Binder edits against an Actinomycetes integral membrane protein

An arginine at the start of a helix stood out at this site, surrounded by acidic and aliphatic side chains from the starting binder. It belonged to an integral membrane protein from Actinomycetes, and the binder was a 93-residue miniprotein that met it with two helices. All structures and binding changes here were computed, not measured.

Target sequence, possibly a single domain: MSGPRPVVLFAAATTSYVANVALGTSAATGLVRTHRFRWVHHAVYVSTSVLAGAAASSLLWSPSRAGLRLLPAAVPLAVVPYVSARSRRHPLLALSAAPFFVASLTAALKEQHGVP

Starting binder: NPEIEKLEKEKEEIFKEATETDKQMVPLQLEINNIIKEDDEEEDEEEDEEEEEEIDKKLYKLLYMLYKKAAKFITLVDKMDIIQAKIEELKNQ

The predicted pose of the binder on its target:
Amino acid sequence: MSGPRPVVLFAAATTSYVANVALGTSAATGLVRTHRFRWVHHAVYVSTSVLAGAAASSLLWSPSRAGLRLLPAAVPLAVVPYVSARSRRHPLLALSAAPFFVASLTAALKEQHGVP
Amino acid sequence: NPEIEKLEKEKEEIFKEATETDKQMVPLQLEINNIIKEDDEEEDEEEDEEEEEEIDKKLYKLLYMLYKKAAKFITLVDKMDIIQAKIEELKNQ
Repeated sequence: MSGPRPVVLFAAATTSYVANVALGTSAATGLVRTHRFRWVHHAVYVSTSVLAGAAASSLLWSPSRAGLRLLPAAVPLAVVPYVSARSRRHPLLALSAAPFFVASLTAALKEQHGVP
Repeated sequence: NPEIEKLEKEKEEIFKEATETDKQMVPLQLEINNIIKEDDEEEDEEEDEEEEEEIDKKLYKLLYMLYKKAAKFITLVDKMDIIQAKIEELKNQ
């Protein structure tokens, strides 16, 4: 009946996003070249998208308003699968979502501590 | 309550500005994507380091512009939350 607290979802989504950026940066710089890391990168991307969607859904089932800040991330998340990881510039596309993840987690933390 | 009506109107105006800011972010995001997609699809080897540097400068400029608009958007949403909290406080009196 009860869902997870919204702050937990935003923390999980942001953590997954940071991991995704780190893996993408490692692949783009040639630090990691095995196909196993490609599969992990895909899995982390799917996890990030699912967690971000779950976190944003808190707008529908909880008083939390933190998800409003995450909604613009839908654009970069939607386009990332269509860009090859081969380019060293691929992580810059992922970084375009960073402000929205950070702001949403910050807002969720403030809400948990009673800060508007 | 006239105070609540004024606050709702102010919130609506901020929402319109936030929506416009969001719309302005979309083409920046898509341009970043297009530049990276075109760079990735080039079949010729890049032999001109100056051209590569110009692409990087353009991407960093676009990202900076995007971050500025994102900061504005986030500030507008923060303001909406403050106004909403005030409206709810007045409704609970």

That arginine, target R89, lay beside R88 at one end of a largely hydrophobic surface, with R65 and R69 at the other. Each variant was compared with the reference, the best design up to that point.

V26A/E52N appeared to compromise predicted binding. In the binder's first helix, V26 had grazed target V75, and alanine made no steady contact. In the second, N52 traded a salt bridge with target R89 for hydrogen bonds to R88 and R89. Either loss could have mattered.

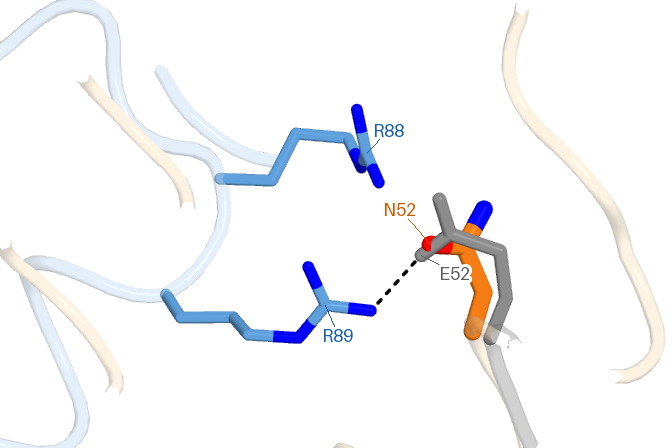
E52N beside target R88 and R89, with the old side chain gray, the new one orange and target residues blue. Only one of the repeated predictions is pictured each time, with dashes for its possible hydrogen bonds; the text goes by what most predictions agree on, which may be fewer bonds.

L30W/D39Q, both in the first helix, was modelled as destabilizing for binding. W30 lost leucine's faint contact with target V79. Neutral Q39 gave up the salt bridge to target R89 and hardly reached it, a plausible cost, while binder I32 slipped off target L93.

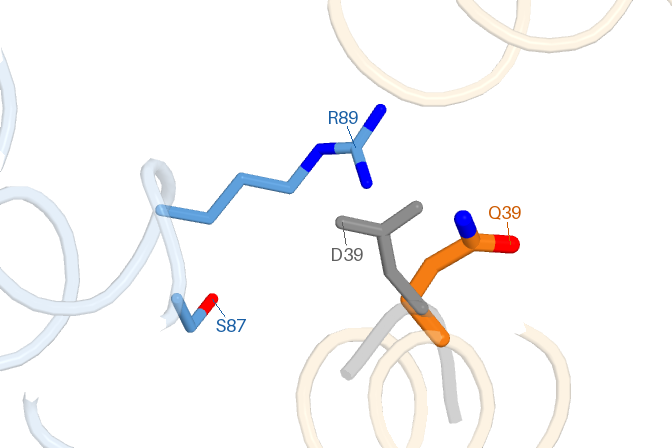
D39Q with target S87 and R89.

L59M/D78Q made the binder far less sticky in the prediction. On the second helix, L59 had rested against target R89 and L92, and D78 had formed a salt bridge with target R69. The variant could not be placed reliably, so its new contacts were unknown.

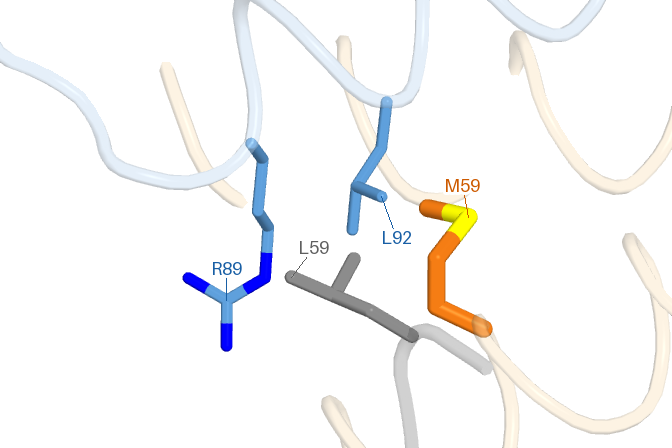
L59M with target R89 and L92.

M25I/F73Y was expected to strengthen the complex, and it became the reference. I25, on the first helix, kept methionine's contact with target F100 but not with P72. Y73, on the second, still lay against target P72 and added a hydrogen bond to the backbone of L68. That bond may have helped, though neither edit was tested alone.

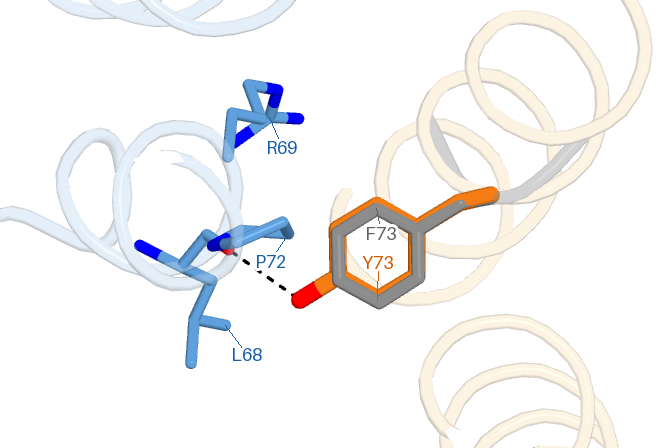
F73Y with target L68, R69 and P72.

N33F/L63M had a favorable predicted effect and was carried forward as the new reference. N33 had touched only target V79, whereas phenylalanine covered V79, Y82, V83 and L93, a hydrophobic patch suited to a ring. M63 extended leucine's contact with target S96 to L95, which binder Y67 stopped packing against. Binder K37 also gained a hydrogen bond to the target Y82 backbone. Broader burial probably contributed, with the credit shared between the edits.

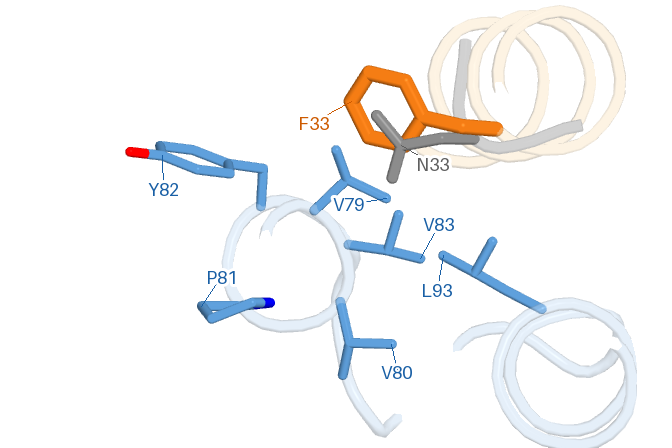
N33F with target V79, Y82, V83, L93 and their neighbors.

For E52N/V77N, predicted binding seemed level with the reference. N52 replaced salt bridges to target R88 and R89 with hydrogen bonds. N77, on the second helix, left target L68 but stayed against R69 and made a backbone hydrogen bond with it. Binder E47 took over from D56 in pairing with target R88, perhaps compensating.

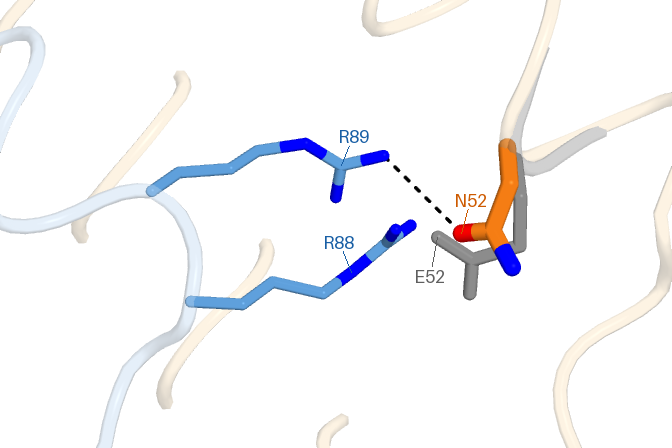
E52N with target R88 and R89.

D22F/E52N appeared neutral in the model. D22, in the first helix, had only brushed target P72, while phenylalanine settled on L71 and P72. N52 now scarcely reached target R88 and R89. The gain and loss may have cancelled, or both may have been minor.

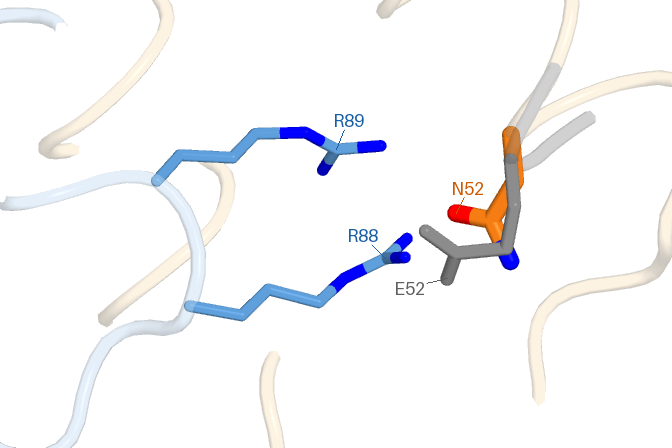
E52N near target R88 and R89.

D22F/V77N was also computed as neutral for binding. F22 again covered target L71 and P72, and N77 again exchanged contact with target L68 for a backbone hydrogen bond with R69. Even with binder E52 intact, the added hydrophobic contact brought no net gain.

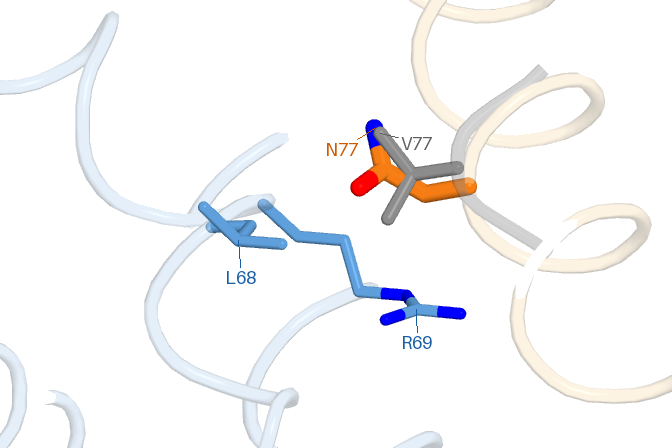
V77N with target L68 and R69.

E43M/E52N left the modelled binder about as sticky as before. E43, in the loop between the binder's helices, had no steady partner, while methionine reached target R86 and S87. N52 hydrogen-bonded to target R88 and R89 in place of the salt bridges. The extra loop contact gave no evident advantage.

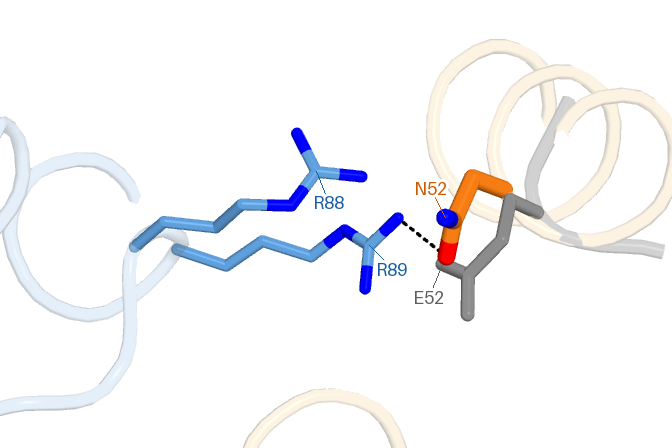
E52N alongside target R88 and R89.

I25L/L66I was expected to leave the complex essentially unchanged. Binder position 25 still met target F100, and position 66, on the second helix, still met target S96. Both swaps preserved size and hydrophobicity, which probably explained the tolerance.

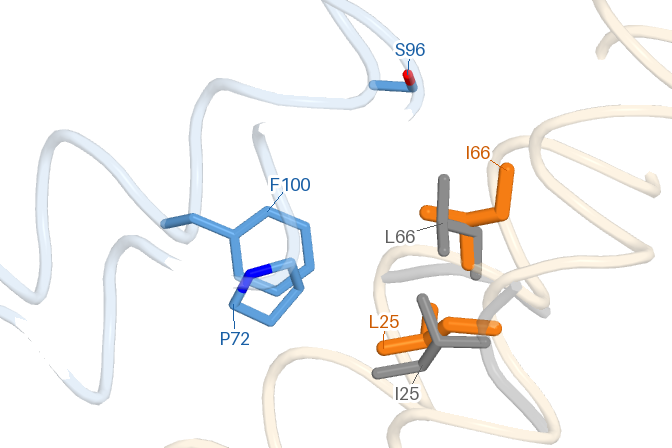
I25L and L66I with target P72, S96 and F100.

D39E/E52R had little or no predicted effect. The longer E39 kept the salt bridge to target R89. R52 put a positive charge near target R88 and R89, yet packed on R88 and retained the backbone hydrogen bond with R89. Binder D56 lost its bridge to R88. The contacts did not explain why the reversal was tolerated.

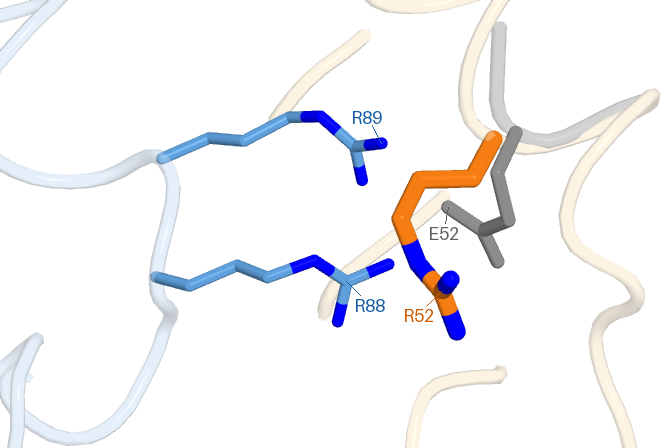
E52R with target R88 and R89.

With L30V/L59Y, predicted binding fell below the reference. The shorter V30 lost the contact that leucine now made with target V75. Y59 stayed on target L92 and hydrogen-bonded to its backbone, but left R89, as did the salt bridge from binder E52. The ring may have fitted this spot less well than leucine.

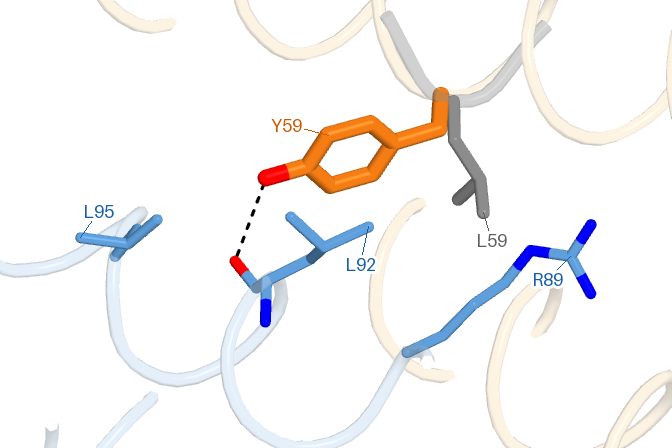
L59Y with target R89, L92 and L95.

K11I/E52N appeared to make no real difference to predicted binding. K11, early in the first helix, had no steady contact, and isoleucine only grazed target R65. N52 again hydrogen-bonded to target R88 and R89. This fourth neutral result with E52N suggested that the charge at binder position 52 was dispensable in this reference.

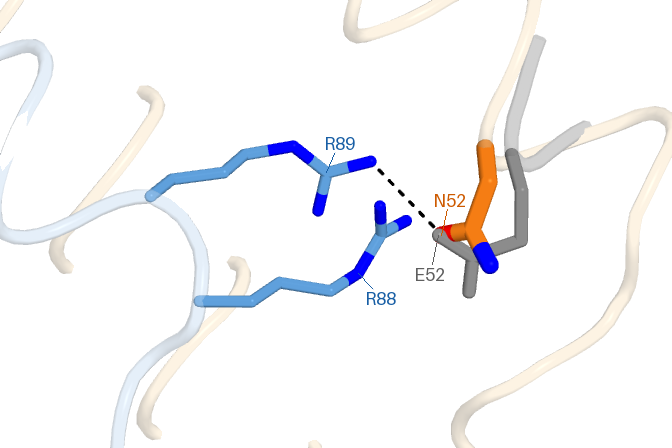
E52N next to target R88 and R89.

L59W/I74W was modelled as strongly destabilizing. W59 kept target L92 but lost R89, and the salt bridges from binder E52 to R89 and D56 to R88 disappeared, although E47 picked up R89. W74, on the second helix, touched the same target P99 and A103 as isoleucine. The large rings may have disturbed a close fit without reaching new partners.

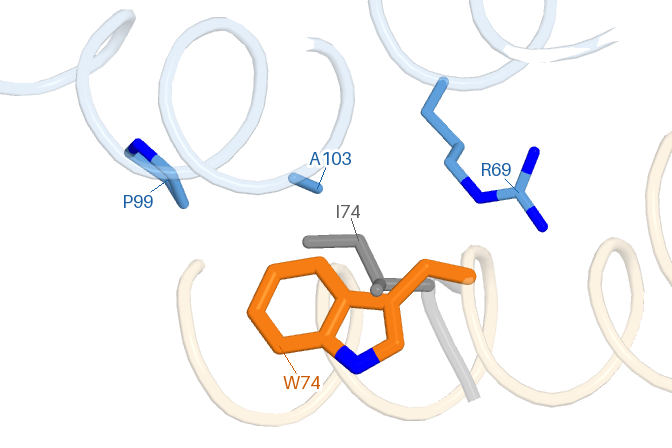
I74W with target R69, P99 and A103.

D40Y/V77L made the binder neither more nor less sticky in the prediction. At the end of the first helix, Y40 traded a hydrogen bond to the target S84 backbone for packing on S84 and S87. L77 kept target L68 and R69 and added a backbone hydrogen bond with R69. Binder K37 lost its bond to target Y82, so the exchanges may have balanced.

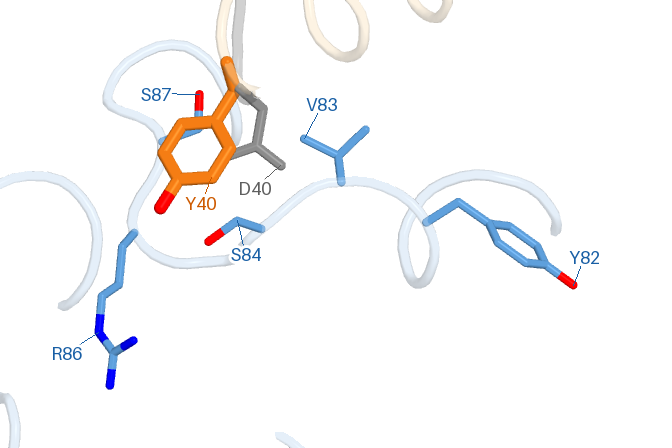
D40Y with the target stretch from Y82 to S87.

V77W/D81Y was expected to weaken the complex greatly. W77 still lay against target L68 and R69. D81, late in the second helix, had bridged target R65 and R69 despite the like charge of nearby E111, whereas tyrosine found no steady partner. Losing those bridges was a likely cause, though tryptophan's bulk could also have contributed.

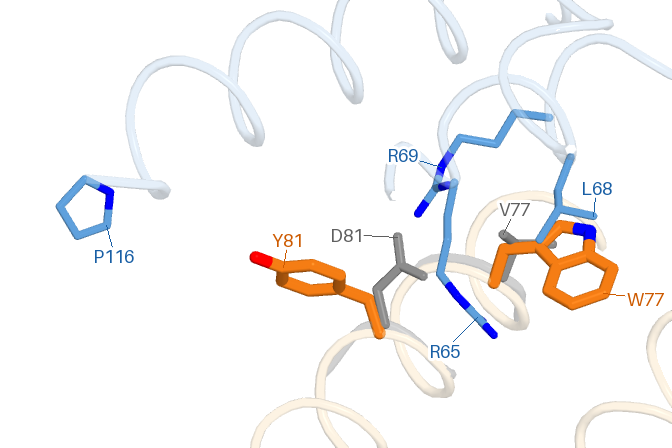
V77W and D81Y with target R65, L68, R69 and P116.

Y67V/D81Y had a strongly unfavorable predicted effect. On the second helix, Y67 had hydrogen-bonded to the target L95 backbone and leaned on P99, and the small valine did neither. Y81 packed on target R65 and L68 this time but could not form salt bridges. A second large drop with D81Y pointed toward the aspartate, without isolating it.

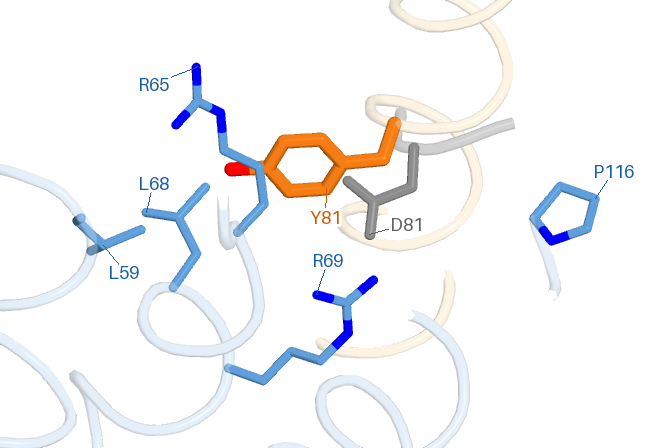
D81Y with target R65, L68, R69 and other nearby residues.

For D22Y/L66F, predicted binding was lower than for the reference. Y22 covered target L71 and P72, as phenylalanine had in neutral variants. F66 added target F100 to its contact with S96, but binder Q29 came off target P76 and M63 off L95. The ring at 66 may have displaced these neighbors.

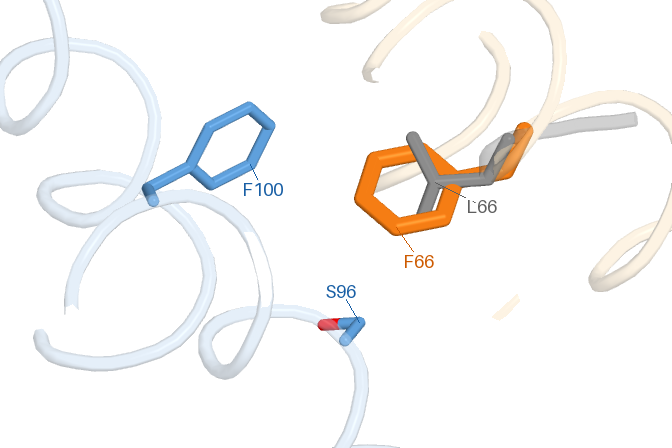
L66F with target S96 and F100.

D56A/A70K, both in the second helix, appeared to compromise predicted binding severely. A56 lost the salt bridges to target R88 and R89. K70 hydrogen-bonded to the target S96 backbone but brought a long, charged chain against P99 and F100, where alanine had sat. Binder L59 and M63 lost target L92 and L95, respectively. Lost charge pairing and crowding were both plausible causes.

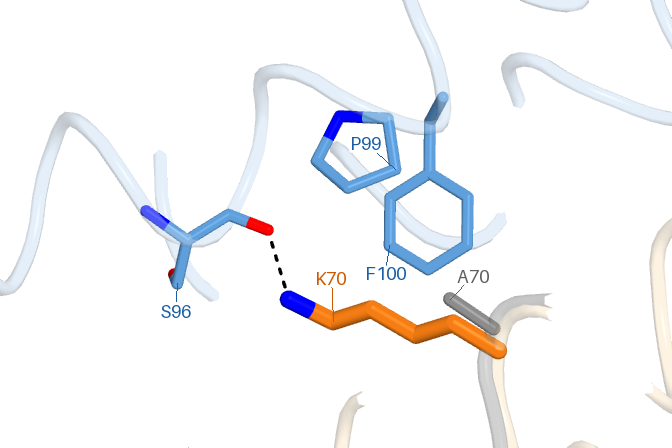
A70K with target S96, P99 and F100.

The best design overall carried M25I/N33F/L63M/F73Y. It had a confidently modelled interface and was predicted to bind far better than the start.

Final binder: NPEIEKLEKEKEEIFKEATETDKQIVPLQLEIFNIIKEDDEEEDEEEDEEEEEEIDKKLYKLMYMLYKKAAKYITLVDKMDIIQAKIEELKNQ

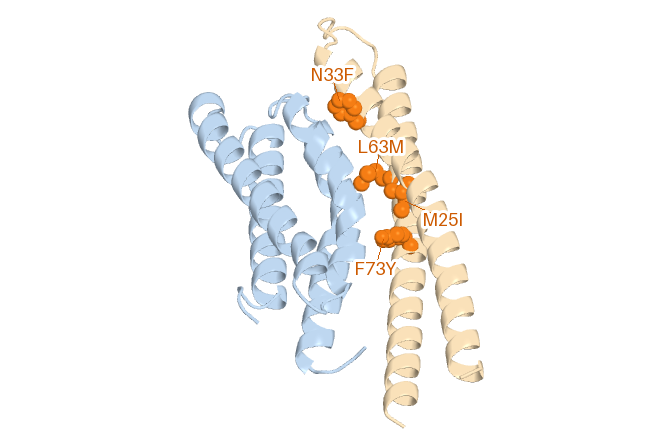
The final complex, with the target pale blue, the binder pale orange and side chains that differ from the start as orange spheres.

Since every variant held two edits, the preferences of single positions remained inferences. Across the middle of the site, the predictions favored hydrophobic side chains of fitting size: binder F33 on target V79, Y82, V83 and L93, M63 by L95 and S96, and isoleucine or leucine at 25 against F100. They also favored tyrosines at binder 67 and 73, which combined packing on a target proline with a hydrogen bond to the target backbone.

At the ends, the predictions favored acids facing the target's arginines: binder D56 and either aspartate or glutamate at 39 toward the R88 and R89 pair, and D78 and D81 toward R65 and R69. Binder position 52 was more permissive, and added contacts at 22 and 43 brought no net gain. The changes to avoid were removing those acids, replacing binder L30, L59 or Y67, and putting bulky side chains at 66, 70, 74 or 77, all of which occurred only in variants with weaker predicted binding.